The target is probable chorismate pyruvate-lyase from Alteromonadales, or possibly one domain of it: MAQTAHLNPKLHEWLFDKSSLTARLSEDTTRFQVQVLREGIAKLAPHEQSFFATDTNMHSREVILICDGVPQVYARTLIPEETLAYADHQLAKLGATSLGAVLFQSPEMTRSDIEATYFNPDSALHTLSQQLGQPTQKRLWARRSIFKLATHPLMVAEYFLPAATAYK
The starting binder is a 69-residue minibinder: MPFFWLSESQARVMDLLERVVEEVLRKRGFDEAEIDEYFDLFFDILYRRGLDGDQTEEELRRFVEDFLQ

Structure prediction before any mutation:
């Protein structure tokens, strides 16, 4: 039978680390790459509407964070168009190269508490993991939080793929 | 499809519960698959009762042992 990937102290520390996950991964990586899977206009799921105004257009960006050729994280960002416009202005104004840099360097940034969840085998995350050459029968973990740049919200969710350091 | 979004304190309780379930059930001769099933059941019960994240190891052990009688 498949072994459960228990929430051990190392995994717990990775899940609830309030620092930039992208920065953390890239610090230990010789070649850090971002592969965009999908980007475009998205609709809010019903459960997401409590975080955002219901009539706003949403931008969704889905990426794989790749460390020395190994996919470690699937990340999904939901950004209202108003938030995206503000963030783009901050990127240009601050000379920043990424949304992560704006979020973690801006004094206007606030972040909700990090929440975590897990997925048992047969999840869509397991299907993605298999497509990336990382099949597993173990639980996989994810985290999410709401960021606000001043009053402009966005959601970031990060899914740890089977080869992620958090599980080693 | 995630069932639960857990705060940090709730995740700590989940970790404690998992360790307790493994200890108690393994001593009683349960295998790994059974332990996983019972853990999911016990966590679901606690979550539905209002998981505050302040449960102690002793409270969790009592909960598990009382359920198993």
């Amino acid at each position: 039978m498949a072994q459960t990937a228990h929430l051990n102290p190392k995994l717990h520390e990775w899940l609830f680390d309030k620092s930039s996950l992208t920065a953390r991964l890239s610090e230990d990586t010789t070649r850090f790459q971002v592969q965009v899977l999908r980007e475009g206009i998205a609709k809010l799921a019903p459960h997401e509407q409590s975080f955002f105004a219901t009539d706003t257009n949403m931008h969704s960006r889905e990426v794989i964070l790749i460390c020395d050729g190994v996919p470690q994280v699937y990340a999904r960002t939901l950004i209202p168009e108003e938030t995206l416009a503000y963030a783009d202005h901050q990127l240009a104004k601050l000379g920043a190269t990424s949304l992560g840099a704006v979020l973690f360097q801006s004094p206007e940034m606030t972040r909700s508490d990090i929440e975590a969840t897990y997925f048992n085998p047969d999840s869509a995350l397991h299907t993605l993991s298999q497509q990336l050459g990382q099949p597993t029968q173990k639980r996989l973990w994810a985290r999410r939080s709401i960021f606000k740049l001043a009053t402009h919200p966005l959601m970031v969710a990060e899914y740890f793929l089977p080869a992620a350091t958090a599980y080693k | 499809m995630p069932f639960f979004w857990l705060s940090e304190s709730q995740a700590r309780v989940m970790d404690l519960l998992e360790r307790v379930v493994e200890e108690v059930l393994r001593k009683r001769g349960f295998d790994e698959a059974e332990i996983d099933e019972y853990f999911d059941l016990f966590f679901d019960i606690l979550y539905r009762r209002g998981l505050d994240g302040d449960q102690t190891e002793e409270e969790l052990r009592r909960f598990v042992e009382d359920f198993l009688q």

The binder sat against a mixed surface of the target. At its center was a strand running through Glu115, Ala116, Thr117, Tyr118 and Phe119, with Trp141 and Arg144 on strands nearby. Around it lay the helix residues His12, Phe16 and His47, and the loop residues Ala5, His6, Leu7, Ile114, Asn120, Lys138 and Arg139. The site was therefore partly greasy, partly aromatic and distinctly basic at Arg139 and Arg144.

The starting binder met this surface with a loop and its first helix. In the loop, the backbone of Phe4 hydrogen-bonded to the target's Thr117, Trp5 lay across Glu115, Ala116, Thr117, Arg143 and Arg144, and Leu6 paired backbone to backbone with Ala116. In the helix, Glu8 rested against His12 and Phe16, Ala11 against Phe16, and Met14 against Tyr118 and Trp141. Both the complexes and the verdicts on binding described here were computed from models, not measured in a laboratory.

The first candidate carried one change, aspartate in place of the binder's Trp5. Predicted affinity decreased sharply. Trp5 had covered five target residues, whereas Asp5 could not be placed reliably against the target at all. The likely reason is that a small, charged side chain cannot replace the broad nonpolar surface of an indole. The starting design remained the template.

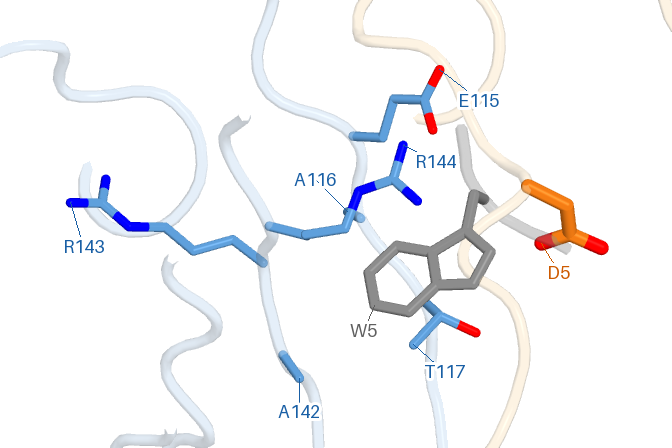
Aspartate in place of the binder's Trp5, with the old side chain in gray, the new one in orange and the target's Glu115, Ala116, Thr117, Ala142, Arg143 and Arg144 in blue. Each close-up shows one of several predicted models, with close polar atoms joined by dashes; the text counts only contacts that most of the models share.

The next candidate put isoleucine in place of the binder's Leu6. Predicted affinity held about level, so the template did not change. The backbone pairing with the target's Ala116 survived, and Ile6 added side-chain contact with that same alanine. Leucine and isoleucine are similar in size and equally nonpolar, which probably explains the small effect.

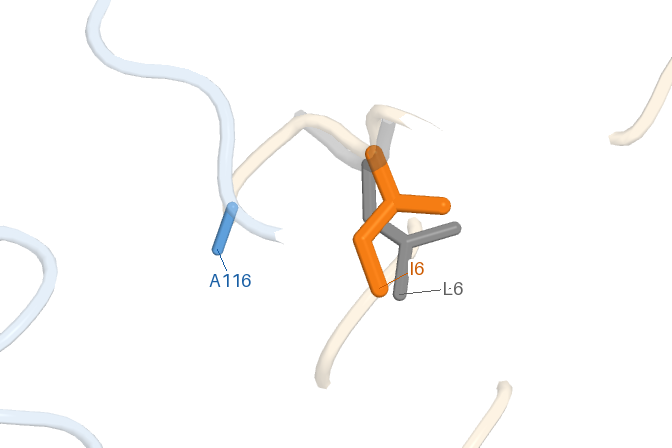
Isoleucine in place of the binder's Leu6, beside the target's Ala116.

Two changes came together in the following candidate: phenylalanine in place of Trp5 and alanine in place of Glu8. Predicted affinity decreased, and the template stayed put. Phe5 kept Glu115, Thr117 and Arg144 and reached His47, but gave up Ala116 and Arg143. Ala8 still touched Phe16 but lost His12. Removing an acidic side chain from beside a histidine may have hurt, though this pair of changes cannot show which one was responsible.

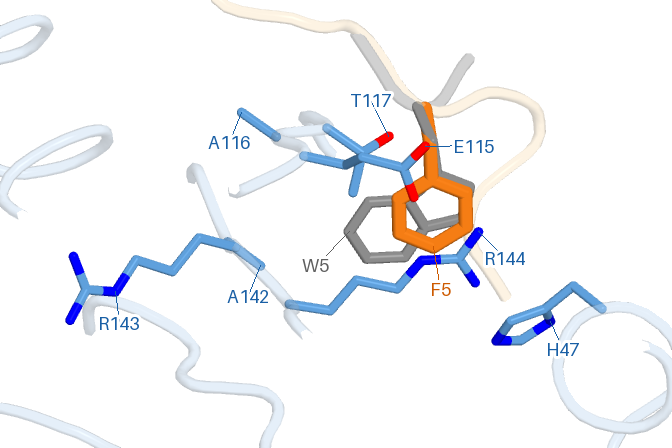
Phenylalanine in place of the binder's Trp5, near the target's His47, Glu115, Ala116, Thr117, Ala142, Arg143 and Arg144.

Next came a triple change in the loop: proline in place of Phe3, phenylalanine in place of Trp5 and isoleucine in place of Leu6. Predicted affinity was essentially unchanged, and the template was retained. Phe3 had made only slight contact with the target's Thr117, and Pro3 made none that lasted. Phe5 again settled among His47, Glu115, Thr117 and Arg144, while Ile6 kept its backbone pairing with Ala116. Phenylalanine is smaller than tryptophan but still aromatic and nonpolar, which may be why the loop tolerated the set.

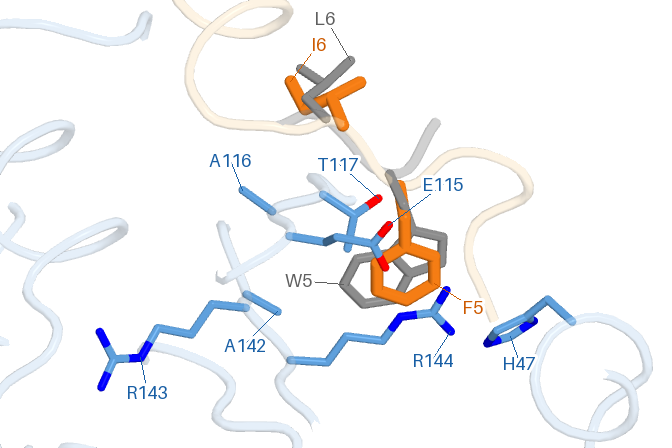
Phenylalanine in place of the binder's Trp5 and isoleucine in place of Leu6, with the target's His47, Glu115, Ala116, Thr117, Ala142, Arg143 and Arg144.

Another candidate had the single change of alanine in place of Asp15, on the first helix. Predicted affinity increased, and Ala15 was carried forward in a new template. The contacts explain little, since both the old and new residues only grazed the target's Leu7. One plausible inference is that a small nonpolar side chain suits a leucine neighbor better than a charged one does.

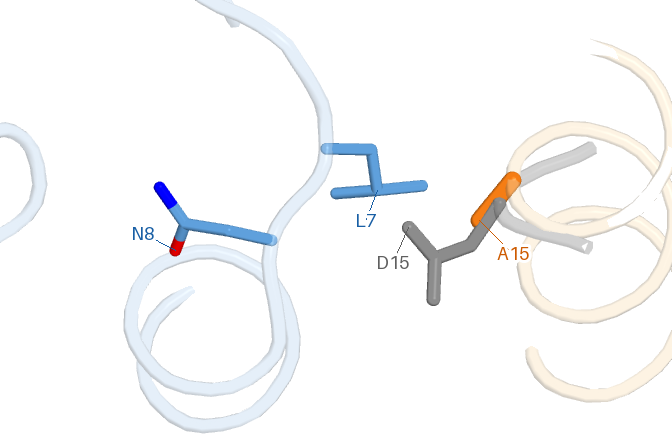
Alanine in place of the binder's Asp15, near the target's Leu7 and Asn8.

On that template, three changes were made at once: tryptophan in place of Leu6, tyrosine in place of Met14 and asparagine in place of Asp36. Predicted affinity decreased, and the template was kept. This happened despite added contacts: Trp6 kept the backbone pairing with Ala116 and reached the target's Tyr118 and Trp141, while Tyr14 held those two residues, touched Leu7 and hydrogen-bonded to Arg139. At position 36, on the second helix, one set of glancing contacts near the target's N-terminus replaced another. The contacts do not account for the result, and the three changes were not separated.

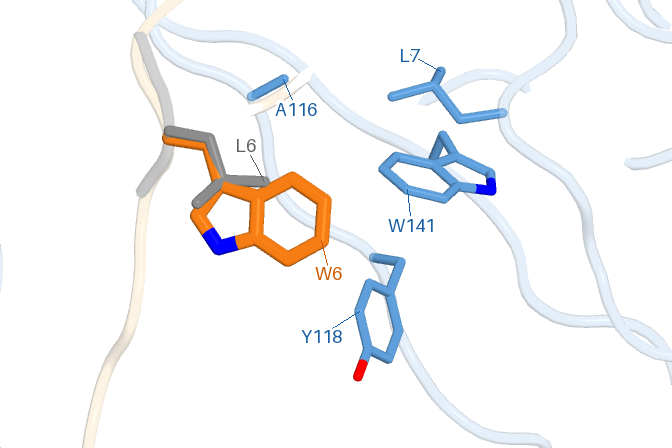
Tryptophan in place of the binder's Leu6, near the target's Leu7, Ala116, Tyr118 and Trp141.

A quieter candidate placed aspartate in place of Glu32 on the second helix. Predicted affinity did not move appreciably, and the template stood. Glu32 had no lasting contact with the target, and Asp32 merely brushed Met1. With the charge preserved and so little contact on either side of the change, a negligible effect is unsurprising.

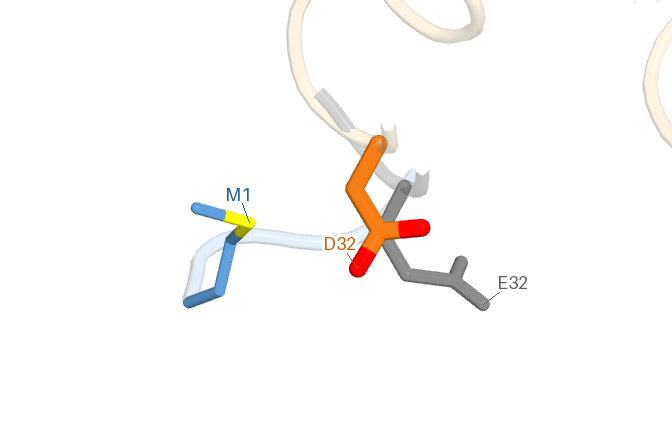
Aspartate in place of the binder's Glu32, near the target's Met1.

The pairing of phenylalanine in place of Trp5 with alanine in place of Glu8 was then tried again, this time beside Ala15. Predicted affinity decreased once more, leaving the template as it was. Phe5 retained His47, Glu115, Thr117 and Arg144 but lost Ala116 and Arg143. Ala8 kept Phe16, and its backbone now hydrogen-bonded to the target's His12, while Phe4 gained contact with Thr117. These gains did not rescue the prediction; the missing acidic side chain near His12 remains a reasonable suspect, but not an isolated one.

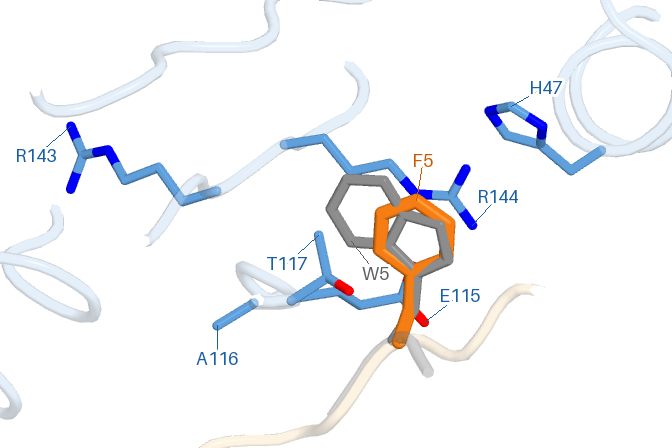
Phenylalanine in place of the binder's Trp5 in the template with Ala15, near the target's His47, Glu115, Ala116, Thr117, Arg143 and Arg144.

Two conservative changes were next combined, isoleucine in place of Leu6 and aspartate in place of Glu32. Predicted affinity was again about the same, so neither was adopted. Ile6 preserved the backbone pairing with Ala116 and touched its side chain, while Asp32 only skimmed Met1. Neither change altered size or polarity enough to suggest a larger effect.

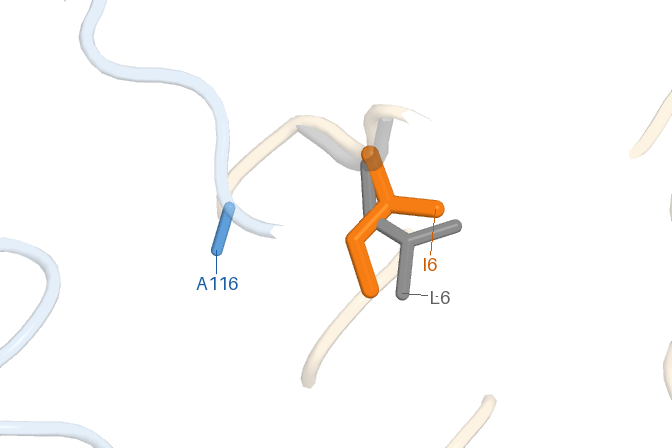
Isoleucine in place of the binder's Leu6, here combined with Asp32, beside the target's Ala116.

Isoleucine in place of Leu6 was also tested alone on this template. Predicted affinity stayed level, and the template was unaltered. The contacts matched those seen before: backbone pairing with the target's Ala116, plus a little side-chain packing. Swapping one branched nonpolar residue for another seems close to neutral here.

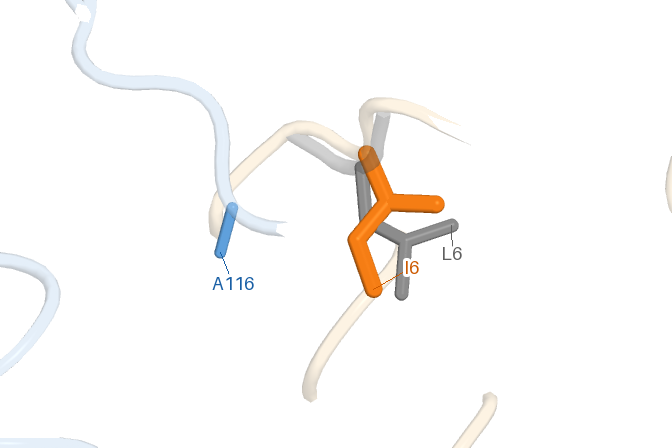
Isoleucine alone in place of the binder's Leu6 in the template with Ala15, beside the target's Ala116.

A bolder candidate combined leucine in place of Trp5, valine in place of Ser7 and phenylalanine in place of Ala15. Predicted affinity decreased, and the template was not replaced. Leu5 retained only Glu115 from the wide tryptophan footprint. Val7 made slight contacts much like those of Ser7, whereas Phe15 spread over the target's Leu11, His12, Leu15 and Trp141. The whole binder shifted, with new contacts from Phe4 to Thr117 and Arg19 to His6, and a salt bridge from Glu18 to Arg139. Losing the large aromatic at position 5 may have contributed, but the shift and the three simultaneous changes prevent a firm assignment.

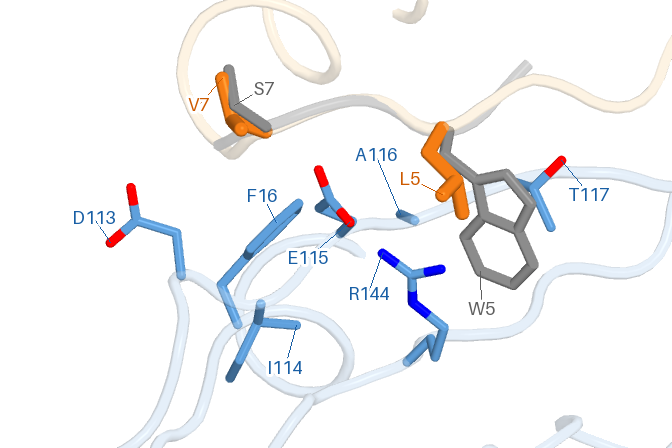
Leucine in place of the binder's Trp5 and valine in place of Ser7, near the target's Phe16, Asp113, Ile114, Glu115, Ala116, Thr117 and Arg144.

The next set was phenylalanine in place of Leu6, serine in place of Glu18 and methionine in place of Phe43. Predicted affinity was roughly unchanged, and the template remained. Phe6 kept the backbone pairing with Ala116 and added Thr117 and Trp141. Ser18, by contrast, gave up the hydrogen bond and most of the contact that Glu18 had made with the target's His6. Position 43 met Tyr118 only lightly in either form. Trp5 also gained Ala142, Phe39 gained Tyr118, and the backbone of Asp36 hydrogen-bonded to Arg139. Gains and losses may have offset one another, so the level result does not show that each change was harmless.

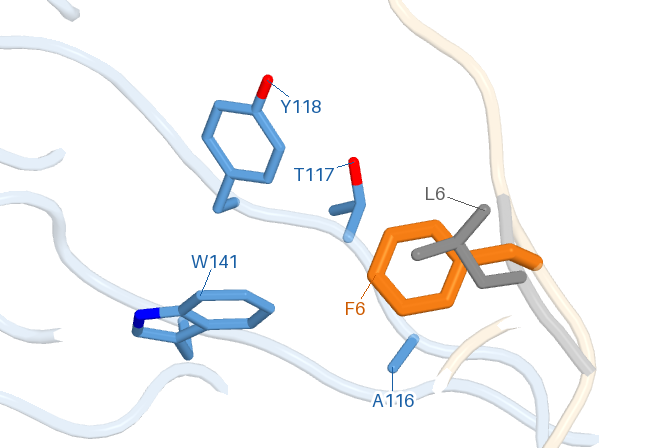
Phenylalanine in place of the binder's Leu6, near the target's Ala116, Thr117, Tyr118 and Trp141.

Position 8 was then changed by itself, with proline in place of Glu8. Predicted affinity decreased, and the template kept its glutamate. Pro8 still lay against Phe16, and its backbone hydrogen-bonded to His12, but the glutamate side chain's contact with that histidine was gone. As with alanine, the loss of an acidic group beside a potentially positive histidine is a plausible cause.

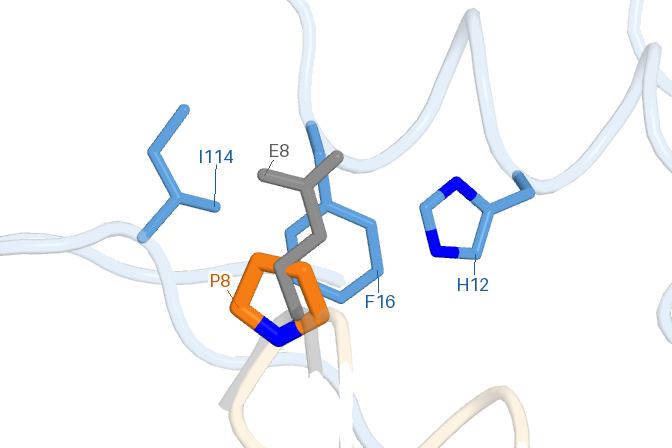
Proline in place of the binder's Glu8, near the target's His12, Phe16 and Ile114.

Another triple change followed: phenylalanine in place of Trp5, isoleucine in place of Leu6 and glycine in place of Ala11. Predicted affinity decreased, and the template was left alone. Phe5 and Ile6 made their familiar contacts, Phe3 gained Thr117, and the backbone of Glu8 hydrogen-bonded to His12. Gly11, however, lost the contact Ala11 had made with the target's Phe16 and only grazed Leu7 and His12. The missing methyl group may have mattered, although glycine was not tested alone.

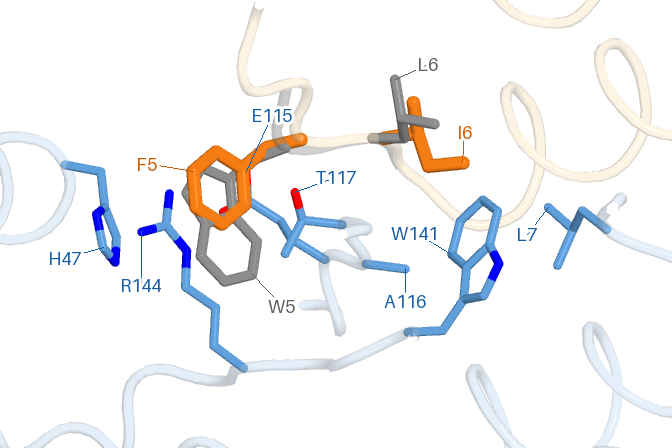
Phenylalanine in place of the binder's Trp5 and isoleucine in place of Leu6, near the target's Leu7, His47, Glu115, Ala116, Thr117, Trp141 and Arg144.

The loop was then changed at three neighboring positions: histidine in place of Phe4, phenylalanine in place of Trp5 and isoleucine in place of Leu6. Predicted affinity increased, and all three changes entered the template. His4 kept the backbone hydrogen bond to Thr117, Phe5 held His47, Glu115, Thr117 and Arg144, and Ile6 stayed paired with Ala116. Nearby, Pro2 gained His47, and Phe3 formed backbone hydrogen bonds to Thr117 and Tyr118. Earlier sets containing Phe5 and Ile6 had not raised the prediction, which draws attention to His4, but its own effect was never isolated. Its side chain had no listed contact, so polarity near the surface is at most a tentative explanation.

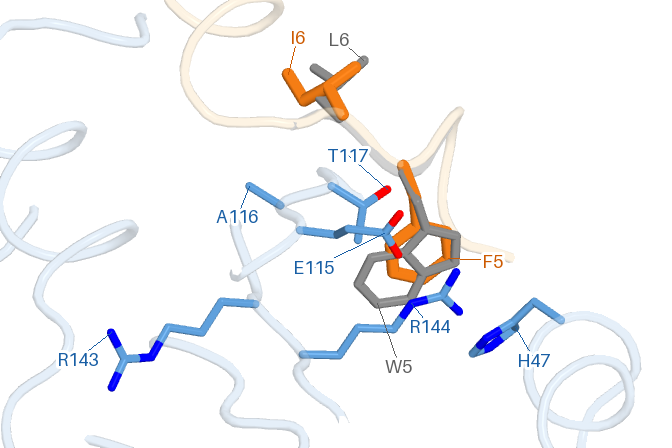
Phenylalanine in place of the binder's Trp5 and isoleucine in place of Leu6, in the candidate that also carried His4, near the target's His47, Glu115, Ala116, Thr117, Arg143 and Arg144.

With that loop in place, a candidate combined proline in place of Phe3 with valine in place of Met14. Predicted affinity increased again, and both changes were carried forward. Pro3 gave up the backbone hydrogen bonds of Phe3 but settled against His47, Thr117 and Phe119, taking over contacts that Pro2 had made. Val14 left Tyr118 and Trp141 for Leu7, and Glu22 gained a hydrogen bond to His6. A compact nonpolar valine plausibly suits Leu7, but the two changes share the credit.

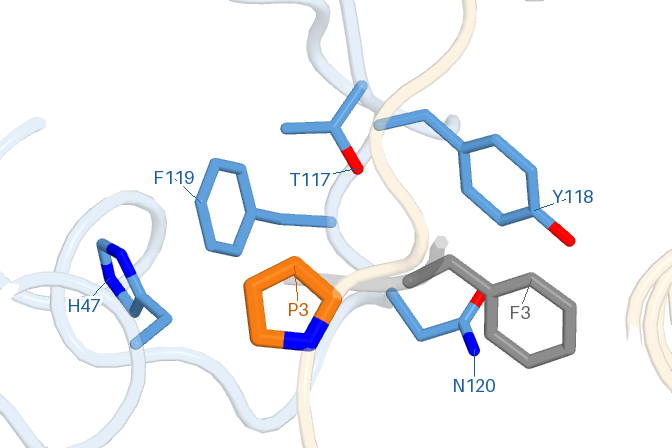
Proline in place of the binder's Phe3, near the target's His47, Thr117, Tyr118, Phe119 and Asn120.

A further candidate had tyrosine in place of Phe5, leucine in place of Glu18 and tyrosine in place of Phe39. Predicted affinity decreased greatly, and the template was preserved. Tyr5 kept every contact of Phe5 and added Ala116. Tyr39 kept Arg139 but exchanged Tyr118 for His6. Leu18 lost everything Glu18 had provided: contact with His6, a hydrogen bond to the backbone of Leu7 and a salt bridge with Arg139. Asp36 and Asp40 formed new polar links to Arg139, yet Val14 lost Leu7. Loss of the negative charge at position 18 is the clearest candidate cause, though the three changes were not separated.

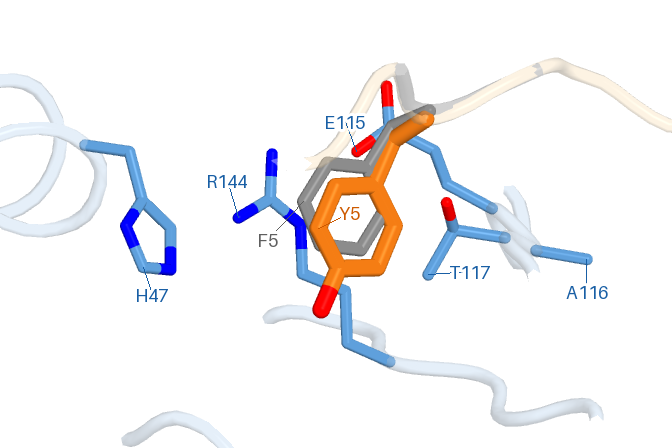
Tyrosine in place of the binder's Phe5, near the target's His47, Glu115, Ala116, Thr117 and Arg144.

The loop was altered again with glycine in place of Phe5 and tyrosine in place of Ile6. Predicted affinity decreased greatly, and the template was unchanged. Neither new residue could be positioned with any assurance against the target, so the former contacts with His47, Glu115, Thr117 and Arg144, and the pairing with Ala116, had no dependable replacement. Glycine's lack of a side chain offers a simple partial explanation; the share due to Tyr6 is unknown.

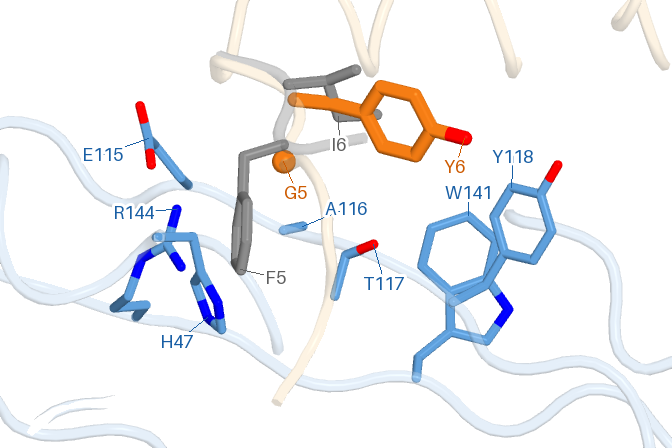
Glycine in place of the binder's Phe5 and tyrosine in place of Ile6, near the target's His47, Glu115, Ala116, Thr117, Tyr118, Trp141 and Arg144.

Aspartate in place of Glu32 was also tried on this template. Predicted affinity was about the same, and glutamate stayed. Glu32 had only a passing contact with the target's Lys138, and Asp32 had none that persisted. The position appears too peripheral for this small change in length to matter.

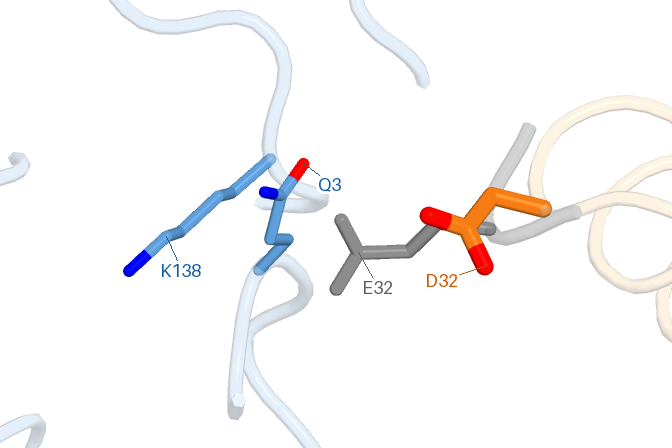
Aspartate in place of the binder's Glu32 in the later template, near the target's Gln3 and Lys138.

The best design overall was therefore the one with Pro3, His4, Phe5, Ile6, Val14 and Ala15, and its predicted affinity was far higher than that of the starting binder: MPPHFISESQARVVALLERVVEEVLRKRGFDEAEIDEYFDLFFDILYRRGLDGDQTEEELRRFVEDFLQ

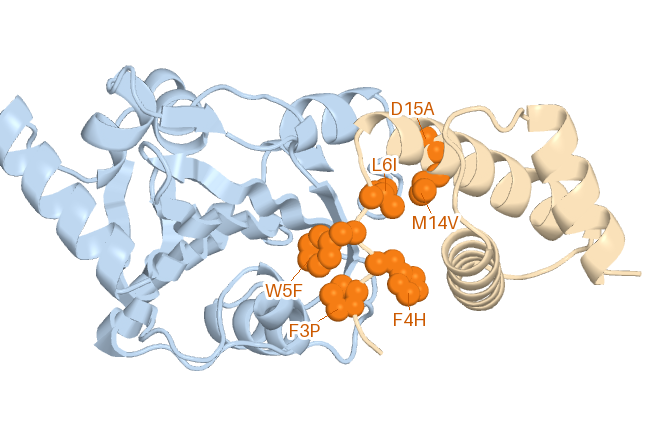
The whole final complex, with the target in pale blue, the binder in pale orange and the side chains that differ from the start shown as orange spheres.

For this target, the predictions favor a binder loop that follows the strand from Glu115 to Phe119. Position 5 should carry a large aromatic side chain. Tryptophan and phenylalanine both served, aspartate alone was sharply worse, and leucine, glycine and tyrosine appeared only in combinations that lowered the prediction. Position 6 should keep its backbone pairing with Ala116; leucine and isoleucine were interchangeable, while tryptophan and tyrosine remain doubtful. Pro3 and His4 belong to the best loop, but neither was shown to help by itself.

On the first helix, the predictions favor glutamate at position 8, facing His12 and Phe16. Proline alone lowered predicted affinity, as did alanine when paired with Phe5. Small nonpolar residues fit at 11, 14 and 15, near Phe16 and Leu7, although only alanine at 15 was credited by a single change. Bulk at 14 or 15 and glycine at 11 are best approached with caution, since they were seen only in weaker combinations.

The basic edge of the site favors acidic partners. In the final model, Glu18 met His6 and Arg139, Glu22 met His6, Asp36 met Arg139, and Asp40 met Tyr118 and Asn120. Replacing Glu18 with leucine accompanied a large predicted loss, but serine sat in a neutral set, so the strength of that preference is uncertain. Phe39 and Phe43 supplied aromatic contact with Tyr118. Position 32, by contrast, accepted either acid without a noticeable predicted effect and offers little leverage through that exchange.